# Mutating a nanobody against the toxin RelE

The target is RelE, the toxin of an addiction module from Gammaproteobacteria. The site considered here lies mostly on its β-strands and an adjoining loop, where hydrophobic and aromatic side chains sit among several arginines. The binder is a nanobody, a single antibody domain with the variable loops CDR1, CDR2 and CDR3.

Target sequence: MRVISKKPIREFWERHPEGRPVLEEWFRKVSRLAAVSFPELRQVFRSADYVDGYTLFDVGGNKYRIATVIHYDRQRLYVREVMTHAEYDRNAWRRK

Starting nanobody: EVQLVESGGGVVQPGGSLRLSCVASRIIVSDVIMAWYRQTPGNQRDWLATIGWDGDTEYADSVKGRFTVSRDNAKNTVYLQMNSLRPEDTALYYCRDDQNDYWGQGTLVTVSS

This is the structural model for those sequences.
Amino acid sequence: MRVISKKPIREFWERHPEGRPVLEEWFRKVSRLAAVSFPELRQVFRSADYVDGYTLFDVGGNKYRIATVIHYDRQRLYVREVMTHAEYDRNAWRRK
Amino acid sequence: EVQLVESGGGVVQPGGSLRLSCVASRIIVSDVIMAWYRQTPGNQRDWLATIGWDGDTEYADSVKGRFTVSRDNAKNTVYLQMNSLRPEDTALYYCRDDQNDYWGQGTLVTVSS
């Protein structure tokens, strides 16, 4: 899938350098993924969840969350927000 | 109820230009992924362009370089600027909230000599 865009991921790991290796691996995995549905995606990302039109990824065990929107027909993944687990629990990303 | 209302369609000569508008109500166009599609009789709706939350845009290869998507947040409106129009661009054009799956009713564009 094409990731739109790498910028929010890069900006996040610049603030959280310890997360860079797992976020880079996530980026590589989704960039190579050709899943055509959420069930198929979940076979690769077993902790992924679908909430209110968002696909949520668990990265680095339970350290980071990435909120995305995925168009499987166009093979596009849109990054809404990259967060720590605590930021996600506060729902800050849904108030924009 | 979410409403998307397209306008600006019409008849234009090949090589001409049109600007389509999509006025949204009960959603905020900058809070969702907005898109343009088109449909010819007997075919599925084809994706053309997307504008994301931060204003990032993407285009189908068939329209890249000729079409530009933009938005005016103060008017809660998304635009499609169509240049260098071809007879093959003749279609019913739809605005879509691509995140929540709401569609407009469409506006007809006819490119004919």

Residues are numbered sequentially along each chain, not by an antibody scheme. All structures and changes in binding described here come from computation, not experiment.

In the starting model, the nanobody's I33 and W53 cover the target's V69 and Y78, while its E58 and D98 pair with target arginines. Each design makes one mutation in the reference, meaning the best design so far, and is compared with it.

## Design 1: I33D

The I33D mutation is predicted to hurt binding severely. In the reference, I33 of CDR1 rests against the target's V69 and Y78. The mutant cannot be placed reliably on the target, so its contacts are unknown. A likely explanation is that aspartate must shed water to sit on this nonpolar patch and gains little in return. Isoleucine stays.

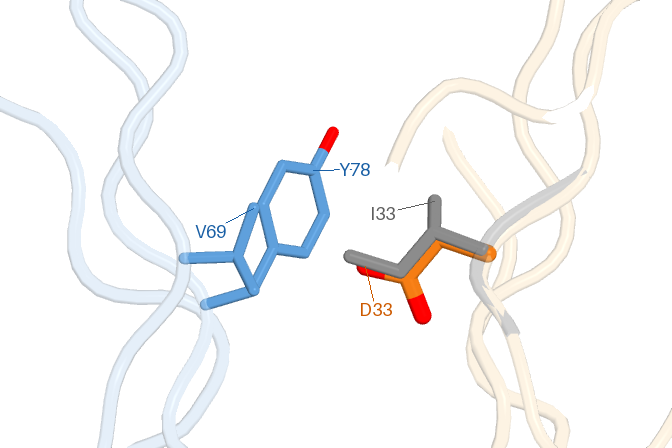
I33D, overlaid on the earlier design's pose near target V69 and Y78, with the old side chain in gray, the new one in orange and target residues in blue. Here and below, any dashes link polar atoms that lie close in one sampled model; the text counts only contacts that most of the models share.

## Design 2: W53L

The predicted outcome for W53L, relative to the reference, is a loss. W53 of CDR2 spreads its indole ring across the target's V69, Y78, V79 and R80. With leucine, the model finds no dependable binding arrangement. Leucine is also hydrophobic, but it is probably too small to cover the same surface, and W53 is retained.

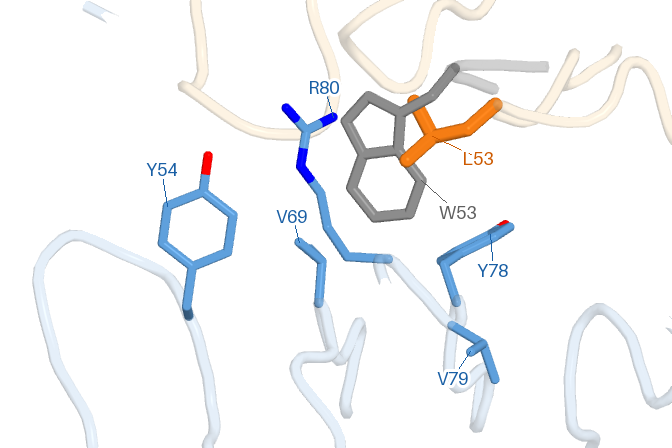
W53L beside target Y54, V69, Y78, V79 and R80.

## Design 3: T50I

The model suggests that T50I leaves affinity lower than before. T50, also in CDR2, lies against the target's Y78, and the mutant's placement is uncertain. Isoleucine keeps threonine's branched shape but adds bulk and removes the hydroxyl group, either of which could be unwelcome here. The reference is unchanged.

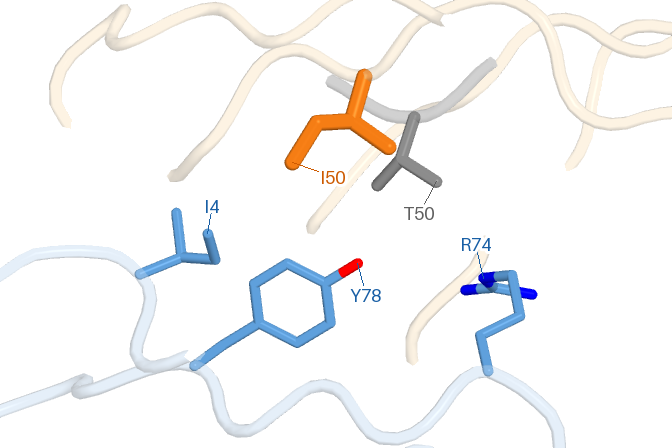
T50I beside target I4, R74 and Y78.

## Design 4: W53D

With W53D engineered into the nanobody, the target is expected to find it a looser partner. The tryptophan's broad contact with target V69, Y78, V79 and R80 gives way to a complex that cannot be modelled with confidence. Aspartate might seem a match for R80, but any such attraction apparently fails to replace the large ring. The mutation is dropped.

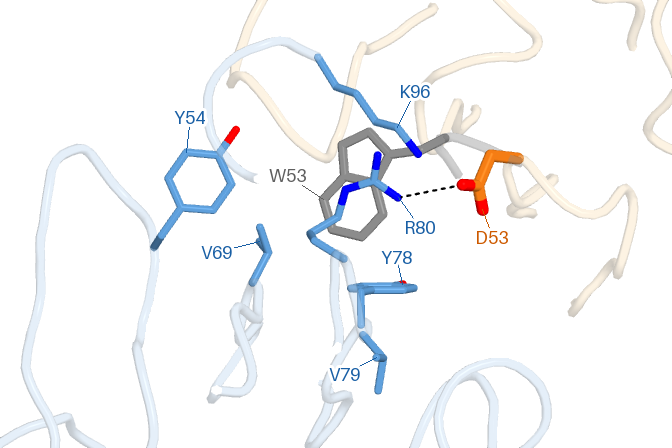
W53D beside target Y54, V69, Y78, V79, R80 and K96.

## Design 5: E58V

For E58V, the prediction in brief is worse binding. E58 of CDR2 forms salt bridges with the target's R2 and R76 and lies against I4 and R76. Valine yields no trustworthy pose. It could in principle touch I4, but it cannot pair with an arginine, which suggests that the negative charge matters. Glutamate remains.

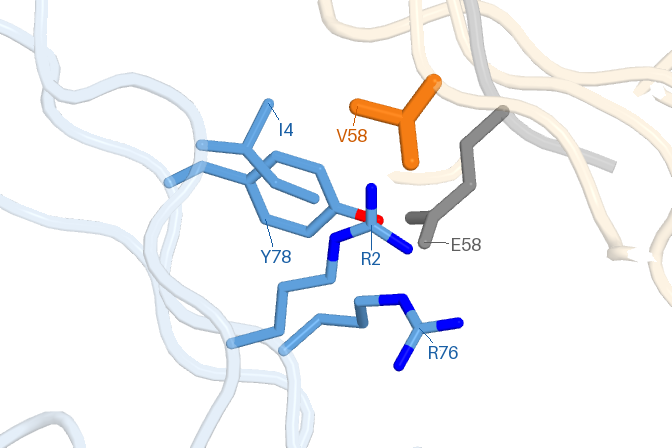
E58V beside target R2, I4, R76 and Y78.

## Design 6: D98S

The expectation is that D98S leaves binding about the same. D98 of CDR3 rests against the target's H71, makes a backbone hydrogen bond with it and forms a salt bridge with R74. Serine keeps only the backbone bond.

Elsewhere, the nanobody's Y37 loses its hydrogen bond to target R74, and its E58 no longer lies snugly against R76. On the other hand, its I33 reaches target H71, and its R96 is no longer close to the like charge of R74. These changes may roughly cancel. With no clear gain, the reference keeps D98.

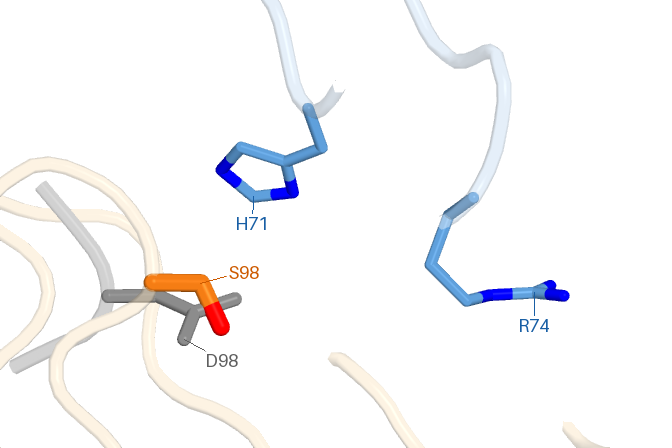
D98S beside target H71 and R74.

## Design 7: I33L

The I33L mutation is predicted to help binding greatly. Leucine touches the same target residues as isoleucine, V69 and Y78, so the identity of the partners does not explain the gain. The two side chains are isomers, with leucine branching one carbon farther from the backbone, and that shape may fit the patch more closely. This design becomes the reference.

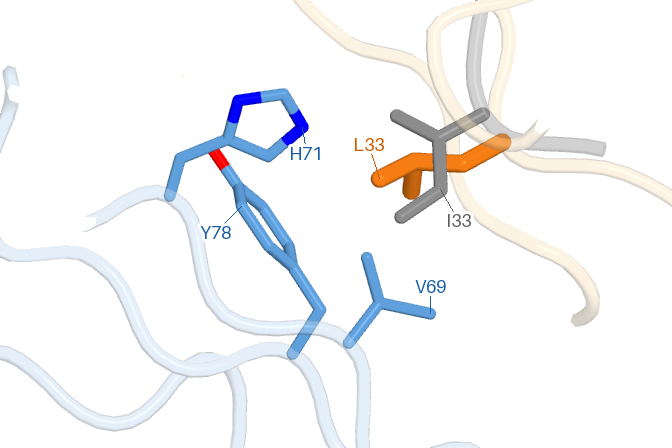
I33L beside target V69, H71 and Y78.

## Design 8: E58W

Against the new reference, the computed outcome for E58W is a large loss. Here E58 has a hydrogen bond to the target's Y78 in addition to its salt bridges with R2 and R76 and its contact with I4. The tryptophan mutant has no reliable pose. Aromatic rings can stack on arginines, but this one probably crowds the site, and like valine it removes the charge. It is not carried forward.

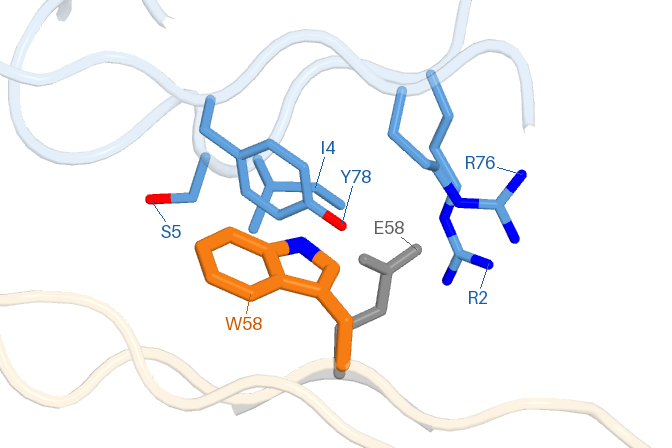
E58W, overlaid on the earlier design's pose near target R2, I4, S5, R76 and Y78.

## Design 9: E58D

The model suggests that E58D leaves affinity much higher than before. Aspartate gives up the salt bridge to the target's R2 but keeps the one to R76, the hydrogen bond to Y78 and the contacts with I4 and R76. It also settles against Y78. Nearby, the nanobody's W47 now touches target R76, and its Y59 makes a backbone hydrogen bond with that arginine.

Aspartate is one methylene shorter than glutamate, so it plausibly lets this part of the nanobody sit closer while preserving the charge. The reference is now I33L+E58D.

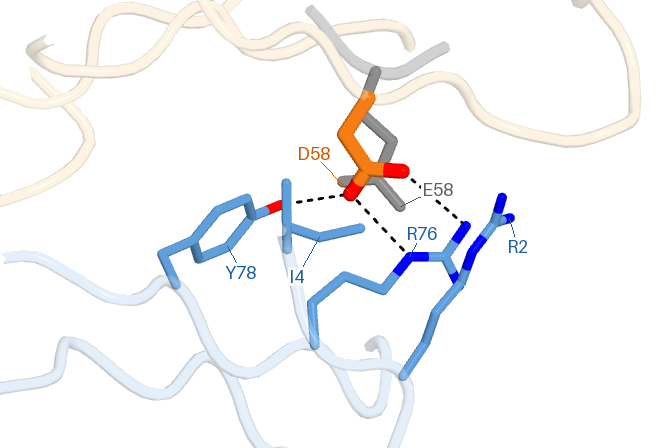
E58D beside target R2, I4, R76 and Y78.

## Design 10: T50N

With T50N, the target is expected to find the nanobody a looser partner. In the current reference, T50 hydrogen-bonds to the target's R74 and lies against Y78. Asparagine stays against Y78 but bonds to that tyrosine instead of R74, and the nanobody's L33 loses contact with target V69. The longer polar side chain seems to disturb the neighbouring hydrophobic fit, so threonine is kept.

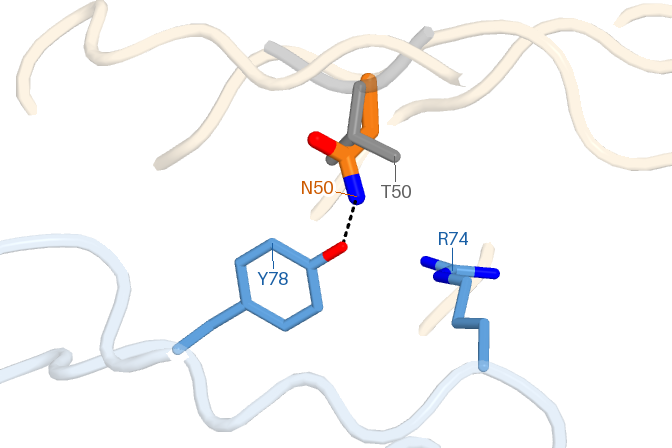
T50N beside target R74 and Y78.

## Design 11: L33M

In brief, the L33M mutant is predicted to bind less well. Methionine meets the target's V69 and Y78 just as leucine does, and the contacts give no clear reason for the decline. Its flexible, unbranched chain may fill the space less well or cost more to hold still. Together with the isoleucine result, this suggests that shape matters as well as hydrophobicity. L33 stays.

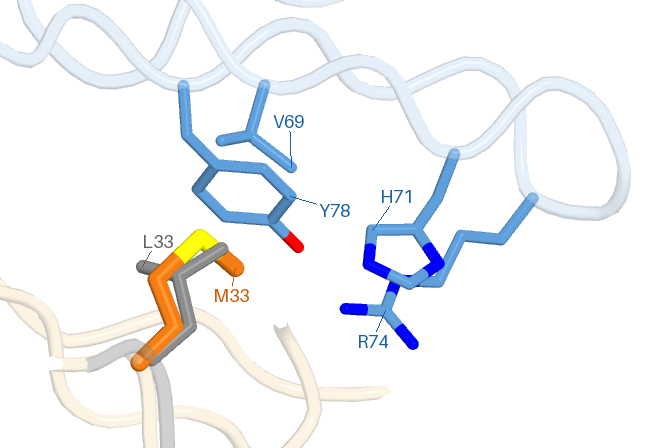
L33M beside target V69, H71, R74 and Y78.

## Design 12: D98S

On the I33L+E58D reference, D98S is expected to weaken binding sharply. The salt bridge to the target's R74 and the backbone bond to H71 both disappear, leaving serine only grazing H71. The nanobody shifts on the target, its T50 loses the hydrogen bond to R74, and its D58 comes away from its snug contact with Y78.

The same mutation is predicted to be neutral in the starting design. The improved arrangement appears to depend more on D98, which shows why a tolerated mutation needs retesting when the background changes. D98 is retained.

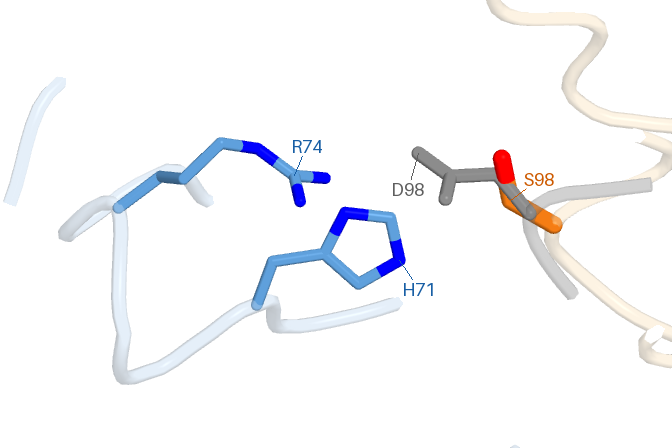
D98S in the I33L+E58D background, beside target H71 and R74.

## Design 13: D98N

The D98N mutation is predicted to hurt binding badly. Asparagine has nearly the shape of aspartate without its charge. It still lies against the target's H71, but both the salt bridge to R74 and the backbone bond to H71 are gone. As with serine, the nanobody's T50 loses its bond to target R74 and its D58 loses close contact with Y78, although its D56 now rests against target S5. The comparison points to the charge as the important property in this background, and the reference stands.

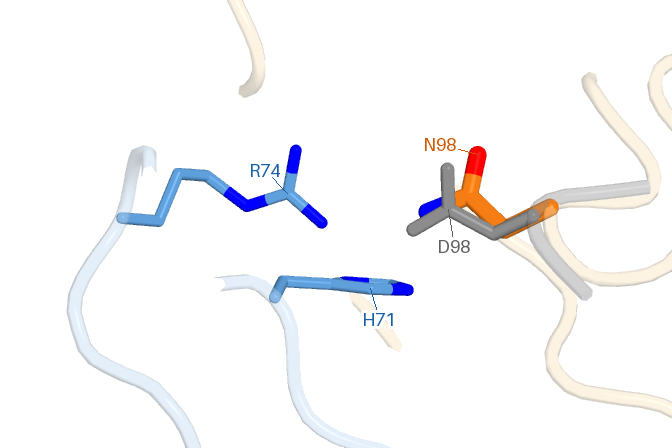
D98N beside target H71 and R74.

## Design 14: R96Y

The predicted result of R96Y, set against the reference, is a heavy loss. The nanobody's R96, in CDR3, only brushes the target's H71, and tyrosine makes no consistent contact with the target. The larger change is at the nanobody's D98, which loses its salt bridge to target R74 and its close contact and backbone bond with H71, gaining a different hydrogen bond to H71. The nanobody's D56 also comes to rest against target S5.

R96 may therefore act indirectly, by holding CDR3 in a shape that presents D98. The arginine is kept.

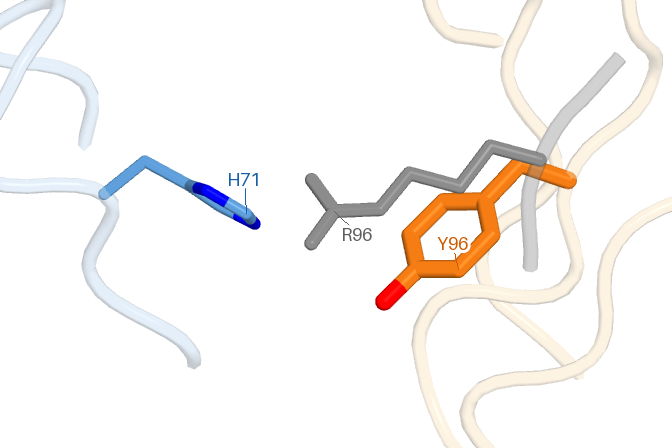
R96Y beside target H71.

## Design 15: T57S

The model suggests that T57S leaves affinity about where it was. T57 of CDR2 makes only glancing contact with the target's I4, and serine has no persistent partner. Elsewhere, the nanobody's D31 gains a backbone hydrogen bond with target R80, without evident benefit. Removing a methyl group at the rim of the interface seems to matter little, and the reference keeps T57.

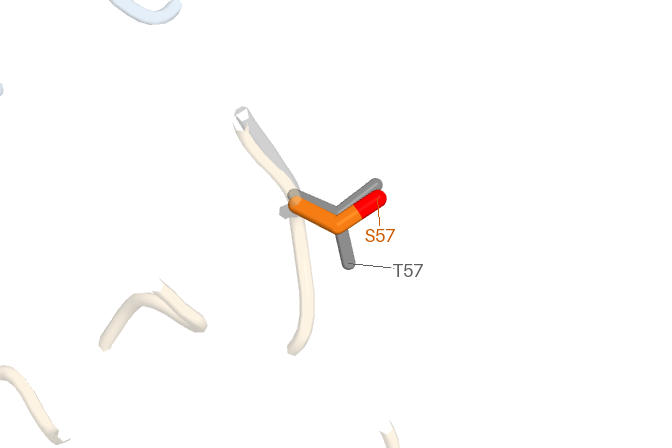
T57S, with no target residue close enough to be drawn.

## Design 16: W53Y

If W53Y is introduced, the target is predicted to hold the nanobody more loosely. Tyrosine preserves the contacts with target V79 and R80 but loses those with V69 and Y78. Its single ring apparently covers only part of the surface spanned by tryptophan. Leucine and aspartate also fall short here, which suggests a need for a large, flat side chain. W53 remains.

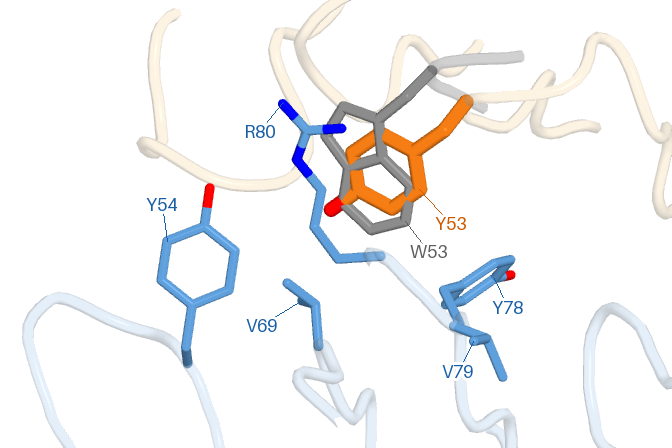
W53Y beside target Y54, V69, Y78, V79 and R80.

## Design 17: T50D

The short verdict on T50D is that binding is expected to be worse. Aspartate replaces threonine's hydrogen bond to the target's R74 with a salt bridge, stays against Y78 and adds a hydrogen bond to it. The nanobody's D58 also gains a salt bridge with target R2.

However, D58 loses its hydrogen bond to target Y78 and its close fit against R76, and the nanobody's L33 loses target V69, as it does with T50N. The new ion pairs apparently do not repay the disturbance around them, and threonine is retained.

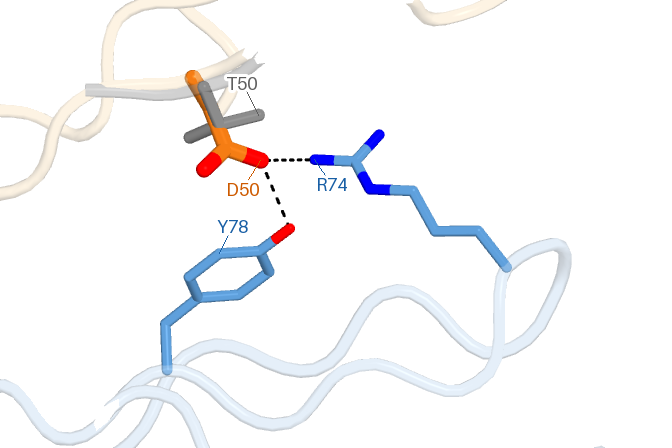
T50D beside target R74 and Y78.

## The resulting nanobody

The best design is I33L+E58D. It is predicted to bind far better than the starting nanobody, and its interface is modelled with confidence.

Final sequence: EVQLVESGGGVVQPGGSLRLSCVASRIIVSDVLMAWYRQTPGNQRDWLATIGWDGDTDYADSVKGRFTVSRDNAKNTVYLQMNSLRPEDTALYYCRDDQNDYWGQGTLVTVSS

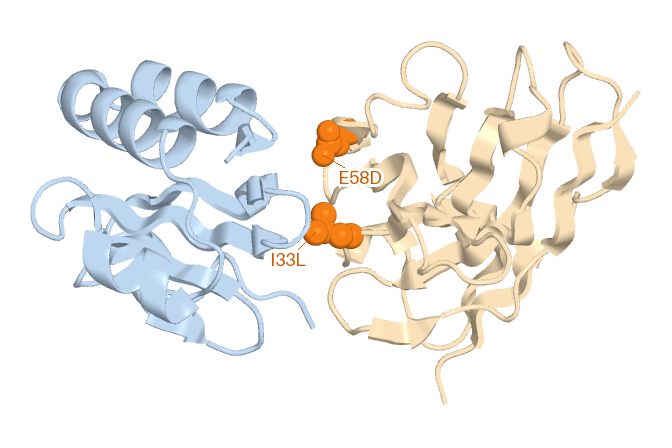
The whole final complex, with the target in pale blue, the nanobody in pale orange and the side chains changed by I33L+E58D as orange spheres.

## What this target wants from a binder

The predictions favor a closely fitted hydrophobic cover over the target's V69 and Y78. At nanobody position 33, leucine does better than isoleucine or methionine, and aspartate is strongly disfavored. Position 53 is best served by tryptophan, which extends the cover to target V79 and R80.

Beside this patch, the predictions favor short acidic side chains facing arginines: the nanobody's D58 at target R76, and its D98 at target R74 and H71. Position 50 prefers threonine, small and polar, which touches target Y78 and bonds to R74. The nanobody's R96 is worth keeping for its apparent support of D98, whereas position 57 tolerates serine. Its Y37, W47, D56, Y59 and Q99 also contact the target, but their preferences are untested.

The changes to avoid, on these predictions, are a smaller side chain at 53, a larger or charged one at 50, a hydrophobic one at 58 and, once L33 and D58 are in place, loss of the charge at 98. The modelled gains come from small adjustments of shape that preserve the chemistry of an existing contact.